The starting design is a nanobody set against the UPF0102 protein HMPREF3127_03140 from Bacteroidota, with its three CDR loops spread over a helix and the neighbouring strand and loops. The structures and the effects on binding described here are all computed predictions, not measurements.

Target sequence: MAKHLETGEWGEQMAMEYLVKIGYKIVLRNWRFKNLEVDLIVVDKDTLVFVEVKTRSGTDFGEPYEFVDRKKQRLLIRAAQAYILKTGYVGEVRFDVVAITKSPKTALNHIKDAFWDS

Starting nanobody: QVQLVESGGGLVQPGGSLRLSCAASRSLSSFIIIGWYRQAPGKERESVASHLGDRYTDYADSVKGRFTISRDNAKNTVYLQMNSLKPEDTAVYYCTTVRRGSGSQSWGQGTQVTVSS

Predicted starting complex, target first:
């Protein structure tokens, strides 16, 4: 059965493939708890990485597509704490952004440690 | 076993300030989460302020700009500076930690903060 992927689902799939290619391990996709949501949870060696995936069709203008505003950053940090408490994870944590533009040609920008001044 | 001892609670007028302390029995670097929760009568316990790792700090919306979490690593002590206190801040405040390695969560016994108009 052919899949009809929404832009967001396509972006998450692209991000997952990229992250696996560079050696990360996928832990969870679309993790939700109460009002908290994380697009991807992955492991980079000994670090648990919470990943926000930003996808645009390439014709949109506005804020830089890599940008995650402070409110979203706070929600992601809160989500990471909830995840740690529920699962007992005990290693280091990091927040990354994977920004993907679909057209006119696919471009991917991986921003490691994106919340360094939070 | 991690012991956490809170102190600094008390009775204060609206608009006043208090500084809570939490002395930990282990180095603060041994924790992945260090935080303050509170519980008002008849309410569920809620997060107030927390450190995640060495770099990330979060505050509940209701206290942002008024409360500040900080630490003194040499004294193994975490603080909560509470300014511009309001009656709705009245609660028992608890220090909590989640230990690196084991993932065990520890809680203090709590310290009462009462803001009376």
């Amino acid at each position: 059965m052919a899949k009809h992927l929404e832009t967001g689902e396509w972006g998450e799939q692209m991000a997952m493939e990229y992250l696996v290619k560079i050696g990360y391990k996928i832990v969870l996709r679309n993790w939700r708890f109460k009002n908290l949501e994380v697009d991807l949870i992955v492991v980079d060696k000994d670090t648990l990485v919470f990943v926000e995936v930003k996808t645009r069709s390439g014709t949109d203008f506005g804020e830089p597509y890599e940008f995650v505003d402070r409110k979203k950053q706070r929600l992601l940090i809160r989500a990471a704490q909830a995840y740690i408490l529920k699962t007992g994870y005990v290693g280091e944590v990091r927040f990354d952004v994977v920004a993907i533009t679909k057209s006119p040609k696919t471009a991917l920008n991986h921003i490691k440690d994106a919340f360094w001044d939070s | 076993q991690v012991q956490l001892v809170e102190s600094g609670g008390g009775l204060v007028q609206p608009g006043g300030s208090l500084r809570l302390s939490c002395a930990a029995s282990r180095s603060l670097s041994s924790f992945i989460i260090i935080g303050w929760y509170r519980q008002a009568p008849g309410k569920e316990r809620e997060s107030v302020a927390s450190h995640l790792g060495d770099r990330y700090t979060d505050y509940a919306d209701s206290v942002k700009g008024r409360f500040t979490i900080s630490r003194d690593n040499a004294k193994n002590t975490v603080y909560l500076q509470m300014n511009s206190l309001k009656p709705e801040d009245t609660a028992v405040y608890y220090c909590t930690t989640v230990r690196r390695g084991s993932g065990s969560q520890s809680w203090g016994q709590g310290t009462q903060v009462t803001v009376s108009s």

Residues are numbered sequentially along each chain, not by an antibody scheme. In CDR1, Ile32 and Ile33 rest on the target's helix around Ile84. CDR2 reaches from that helix to Val93 and Phe95 on the strand, with salt bridges from Asp58 to the target's Arg78 and from Arg55 to its Asp113. In CDR3, Val98 touches the target's Leu85 and Arg100 pairs with its Glu92. Each mutant is made from, and compared with, the best design so far, called the incumbent.

The first mutant, Ser50Ala, gives a predicted loss. The serine hydroxyl in CDR2 hydrogen-bonds to Gln81 on the target's helix, which a methyl group cannot do. The mutant has no reliable docking position, but the missing bond is the likely cause.

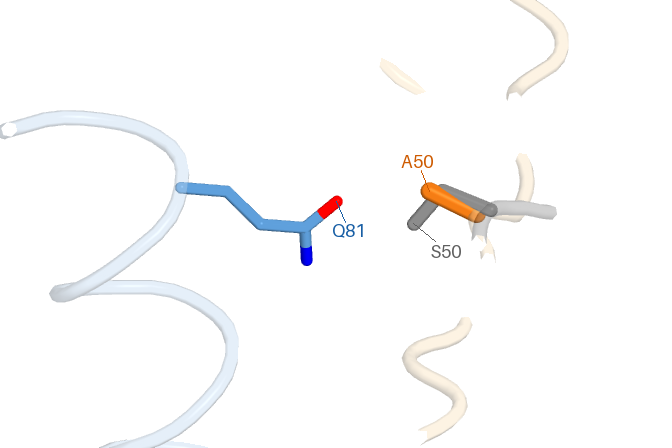
Ser50Ala beside the target's Gln81, with the old side chain in gray, the new one in orange and target residues in blue. The close-ups each come from a single predicted structure, whose polar contacts are dashed; only those that persist from model to model count as bonds in the text.

With Leu52Pro, Thr57Asp and Asp58Glu, predicted affinity decreases sharply, and the placement becomes uncertain. Leu52 lies against the target's Gln81, Val93 and Phe95, where proline would offer less reach and constrain the backbone. Glutamate keeps the charge of Asp58 but may overshoot the target's Arg78, while Thr57 only grazes the target. The three effects cannot be separated.

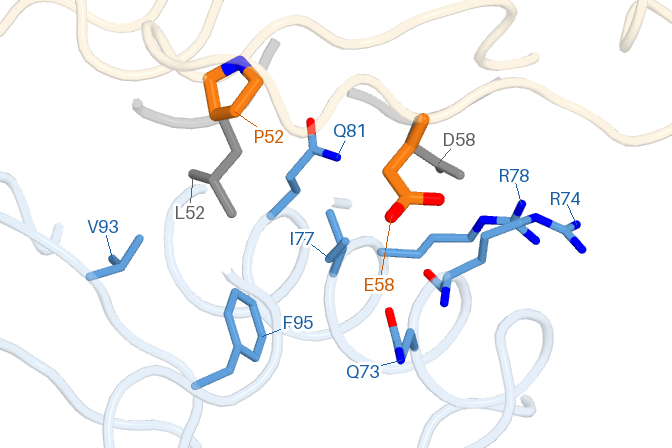
Leu52Pro and Asp58Glu superimposed on the incumbent's pose, near the target's Arg78, Gln81, Val93 and Phe95.

The pair Leu52Phe and Tyr56Leu ranks worse and yields no dependable complex. In the incumbent, Tyr56 packs against the target's Ile77 and Phe95 and hydrogen-bonds to its Asp113. Both positions now carry hydrophobic side chains, but moving the ring from 56 to 52 may spoil their fit.

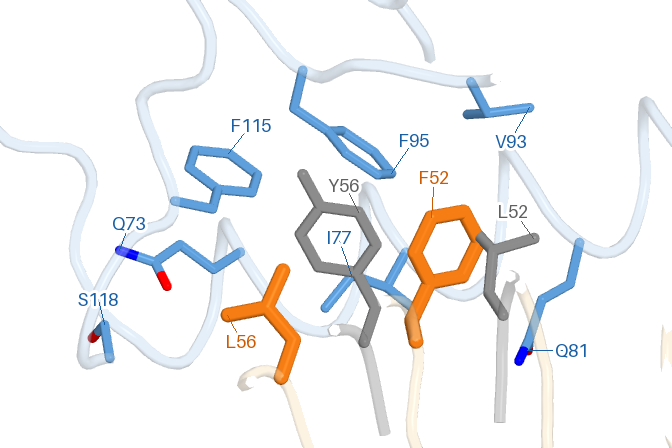
Leu52Phe and Tyr56Leu among the target's Ile77, Gln81, Val93 and Phe95.

Tyr56Leu alone is inferior by the score, again without a settled position. This mutation is therefore enough to cause a predicted loss. Leucine lacks both the flat ring and the hydroxyl, and this comparison cannot say which is missed.

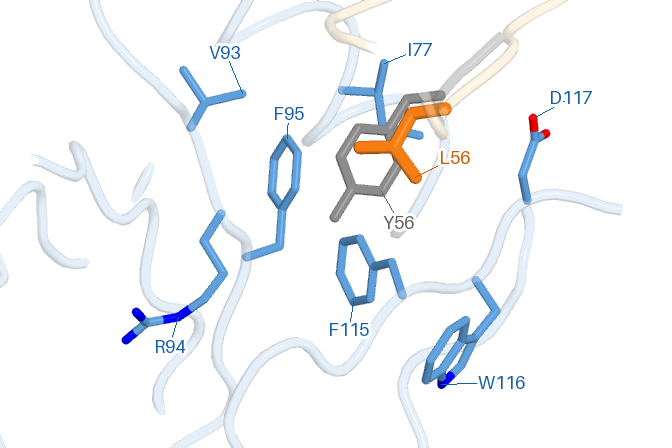
Tyr56Leu near the target's Ile77, Phe95 and Phe115.

Gly101Asn with Gly103Ser leaves predicted affinity essentially unchanged. Both CDR3 glycines skim the target's loop around Val90. Asn101 remains just as peripheral, and Ser103 settles against the target's Gly88 without evident benefit. The incumbent stays.

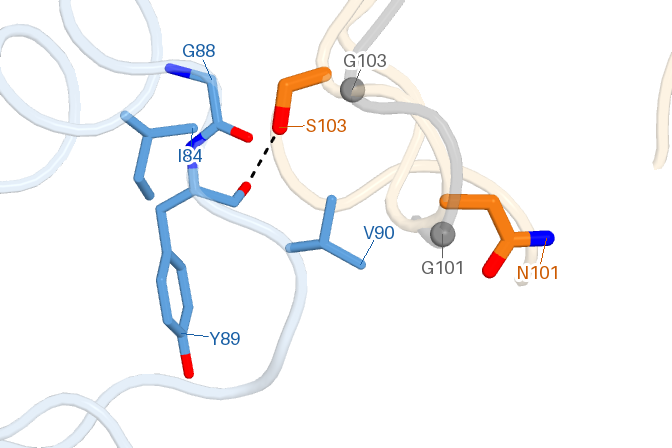
Gly101Asn and Gly103Ser beside the target's Gly88, Tyr89 and Val90.

When Leu52Phe is combined with Gly101Ala and Ser102Ala, the modelled interface deteriorates and no trustworthy arrangement emerges. The two CDR3 positions only brush the target's Val90, whereas Leu52 sits between its helix and strand. Crowding by the larger ring would explain both Phe52 mutants, though neither isolates it.

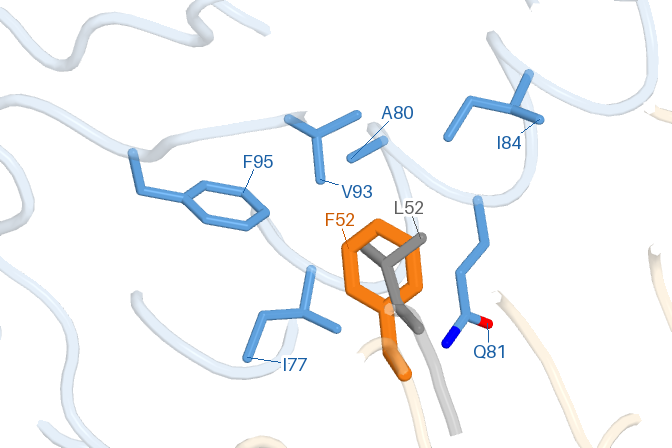
Leu52Phe near the target's Ile77, Gln81, Val93 and Phe95.

Thr57Gln together with Arg100Leu brings a predicted loss, with the nanobody's position unresolved. Leucine cannot replace the salt bridge from Arg100 to the target's Glu92. That seems a likelier cause than the change at Thr57, which has only a glancing contact with the target's Ser118.

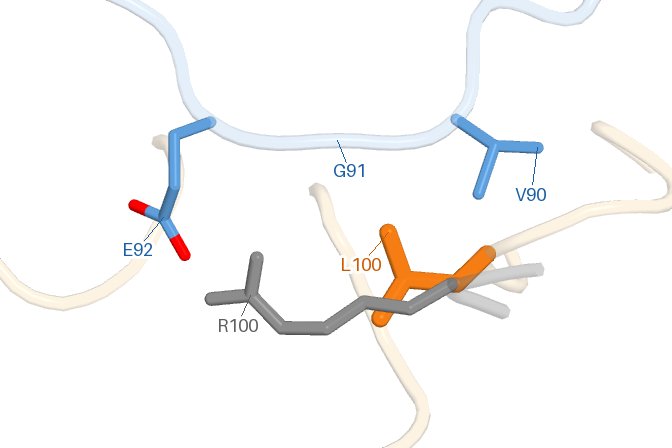
Arg100Leu next to the target's Val90, Gly91 and Glu92.

Tyr59Glu ranks about level with the incumbent and is not kept. This CDR2 position hydrogen-bonds to the target's Arg78 through its backbone, and the bond survives with glutamate. A main-chain contact can tolerate a very different side chain.

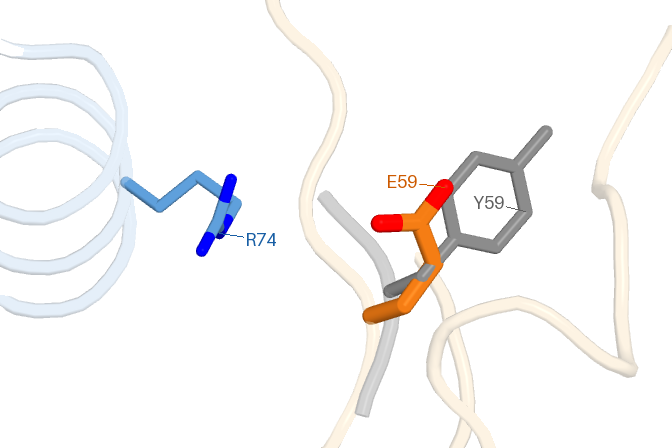
Tyr59Glu with the target's Arg74.

The mutant carrying Ile32Tyr, Ile33Leu and Asp58Glu is far inferior by the score and cannot be placed with confidence. Both isoleucines pack on the target's Ile84, and Ile33 also meets its Gln81. Reshaping this pair while lengthening the acidic partner of the target's Arg78 may disturb two footholds on the same helix.

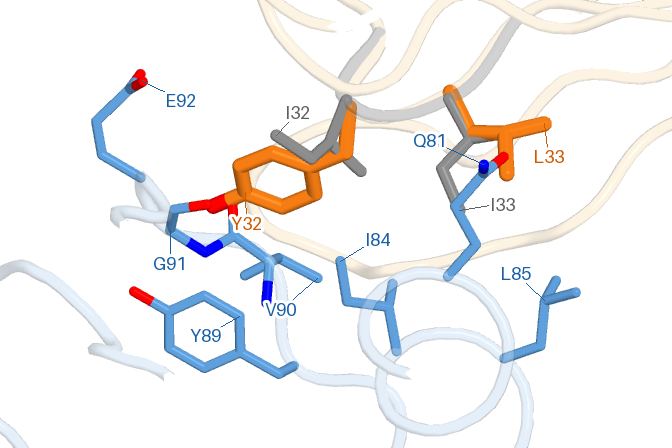
Ile32Tyr and Ile33Leu overlaid on the incumbent's pose, near the target's Gln81, Ile84 and Leu85.

Ile33Gln, Arg99Phe and Ser102Phe produce a large predicted loss, leaving the docking in doubt. Glutamine puts a polar amide where Ile33 covers the target's hydrophobic Ile84. The phenylalanines add bulk at CDR3 positions that scarcely reach the target's Val90, and either kind of change could contribute.

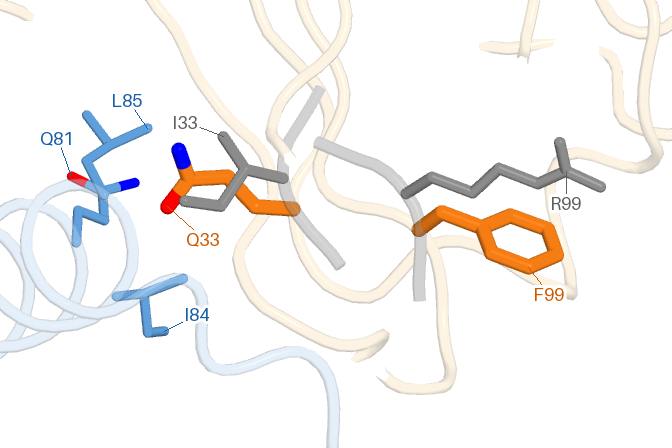
Ile33Gln and Arg99Phe with the target's Gln81, Ile84 and Leu85.

With Tyr56Phe and Gly101Ile, predicted affinity increases, and this mutant becomes the incumbent. Phe56 gives up the hydrogen bond to the target's Asp113, keeps the packing on Ile77 and Phe95, and adds Phe115. Set beside Tyr56Leu, this suggests that the ring matters more than the hydroxyl. Ile101 still only skims the target's Val90, but the adjacent Arg100 gains a backbone-to-backbone hydrogen bond with its Gly91, so the credit cannot be assigned to one mutation.

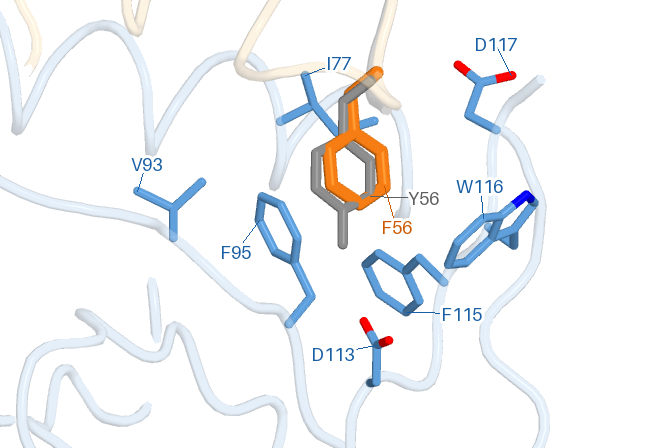
Tyr56Phe among the target's Ile77, Phe95, Asp113 and Phe115.

Arg55Glu, Thr57Ala and Gly103Glu together rank far worse, with no convincing complex. Arg55 forms a salt bridge with the target's Asp113 and leans on its Trp116, so reversing the charge would turn attraction into repulsion. Thr57 and Gly103 have little or no steady contact, making the reversal the leading suspect.

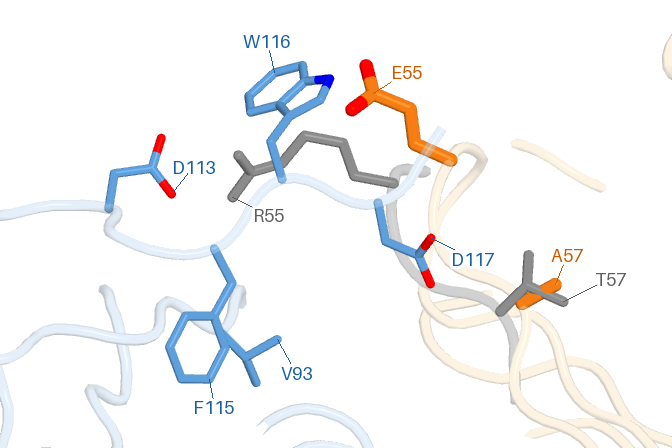
Arg55Glu and Thr57Ala placed on the incumbent's pose, near the target's Asp113, Phe115 and Trp116.

Arg99Ser gives a predicted gain and is carried forward. Neither side chain holds a steady contact with the target, and the backbone bond between Arg100 and the target's Gly91 disappears. The contacts do not explain the gain, which might arise within CDR3 itself.

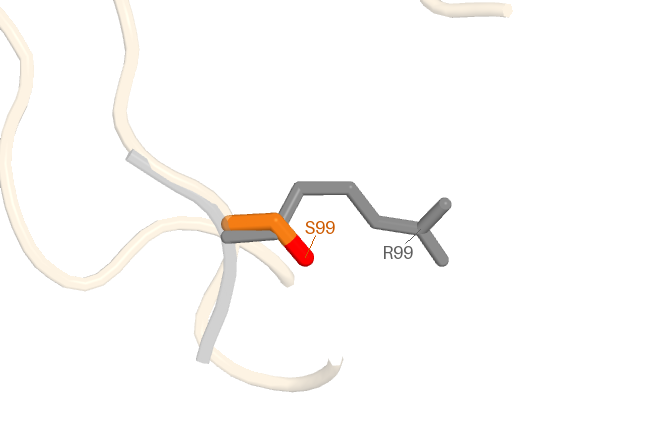
Arg99Ser, with no target residue close enough to be drawn.

After Ile33Arg, Arg100Lys and Ser102Arg, the modelled interface deteriorates greatly and the binding position is unclear. Arginine at 33 would bring a long, charged side chain against the target's Ile84. Lys100 stays positive but may pair less well with the target's Glu92, and Arg102 adds charge at the rim. Their separate costs are unknown.

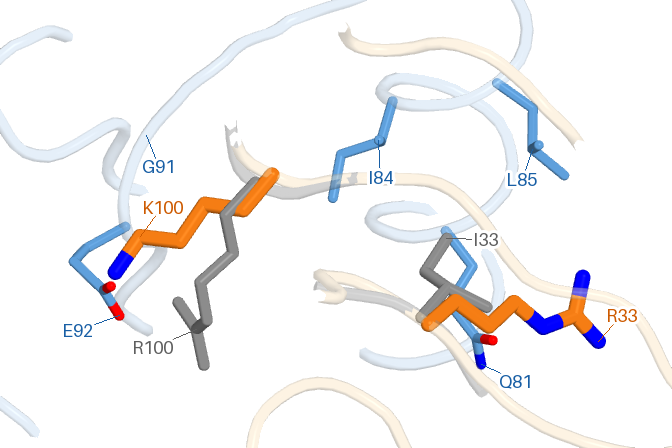
Ile33Arg and Arg100Lys superimposed on the incumbent's pose, near the target's Gln81, Ile84 and Glu92.

Ile32Leu with Tyr59Glu is inferior by the score. Leu32 still packs on the target's Ile84, and Glu59 keeps the backbone bond to its Arg78. Elsewhere, a backbone hydrogen bond from Thr57 to the target's Asp117 is lost, although the framework's Lys64 also leaves the like-charged Arg74 of the target. Since Tyr59Glu was neutral earlier, leucine's different branching may be responsible.

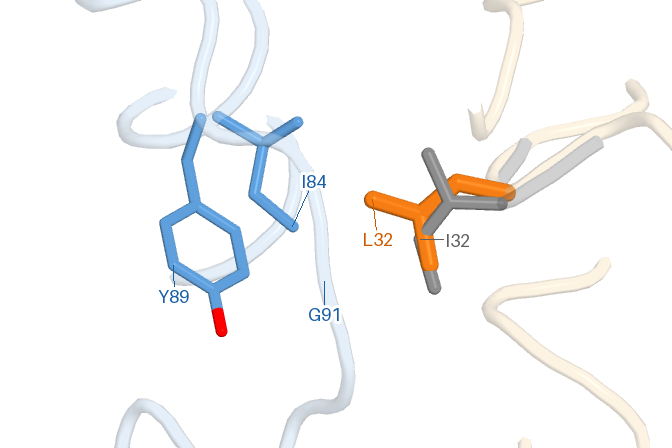
Ile32Leu near the target's Ile84, Tyr89 and Gly91.

For Gly53Ala, Asp54Gly and Tyr59Glu, the modelled interface improves, and all three enter the incumbent. Ala53 gains a light touch on the target's Val93, while position 54 remains out of steady contact. Glu59 loses the backbone bond and only grazes the target's Arg74 and Arg78. These contacts explain little, though moving the flexible glycine along by one position may let CDR2 sit more comfortably.

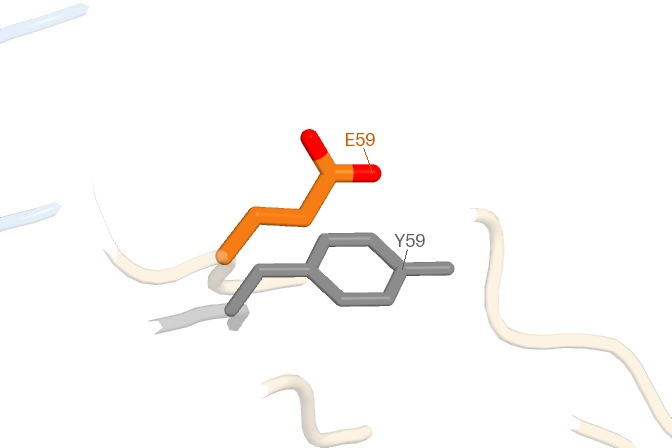
Tyr59Glu, shown with no target residue in drawing range.

Ile33Leu combined with Phe56Met causes a large predicted loss. Leu33 keeps its contact with the target's Gln81 but shifts from Ile84 to Leu85. Met56 meets the same target residues as the ring did, Ile77, Phe95 and Phe115, though a flexible chain may cover them less snugly. Either mutation could account for the loss, and keeping the same neighbours need not mean keeping the fit.

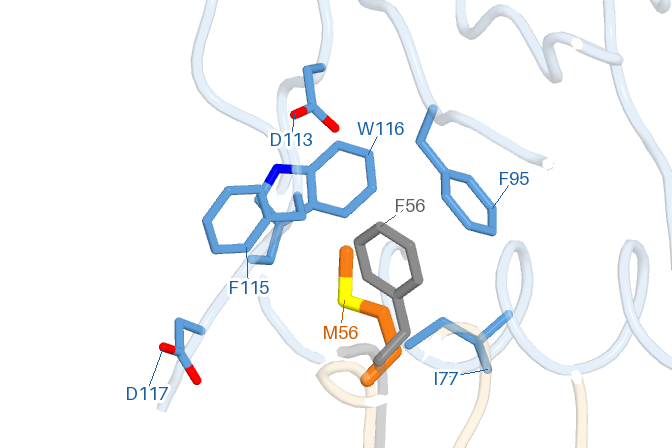
Phe56Met among the target's Ile77, Phe95 and Phe115.

The best design overall carries Gly53Ala, Asp54Gly, Tyr56Phe, Tyr59Glu, Arg99Ser and Gly101Ile. It ranks far better than the start, and its interface is predicted with moderate confidence.

Final nanobody: QVQLVESGGGLVQPGGSLRLSCAASRSLSSFIIIGWYRQAPGKERESVASHLAGRFTDEADSVKGRFTISRDNAKNTVYLQMNSLKPEDTAVYYCTTVSRISGSQSWGQGTQVTVSS

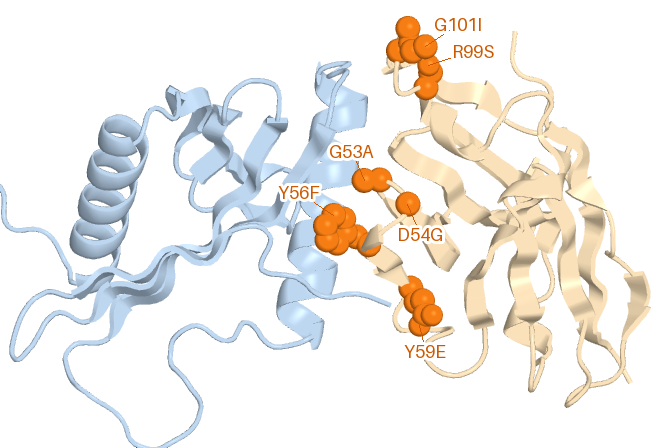
The final complex, with the target in pale blue, the nanobody in pale orange and the side chains that differ from the start as orange spheres.

Against this target, the predictions favor a closely fitted hydrophobic centre. On the binder, that means an aromatic ring at 56, for which phenylalanine suffices, against the target's Ile77, Phe95 and Phe115, and leucine at 52 between the target's helix and strand. Isoleucines at 32 and 33 cover the target's Ile84, while Val98 and Gln105 meet its Leu85. Around this centre, the favored designs keep the hydroxyl of Ser50 for the target's Gln81 and three salt bridges: Arg55 to Asp113, Asp58 to Arg78 and Arg100 to Glu92, with the binder's residue first in each pair.

The changes to avoid are removing the Ser50 hydroxyl or the ring at 56 and, on evidence from combined mutations only, replacing Ile32, Ile33 or Leu52 or altering the salt-bridging residues, even conservatively. The predictions leave more freedom at the edges, at binder positions 53, 54, 59 and 101, and prefer serine to arginine at 99.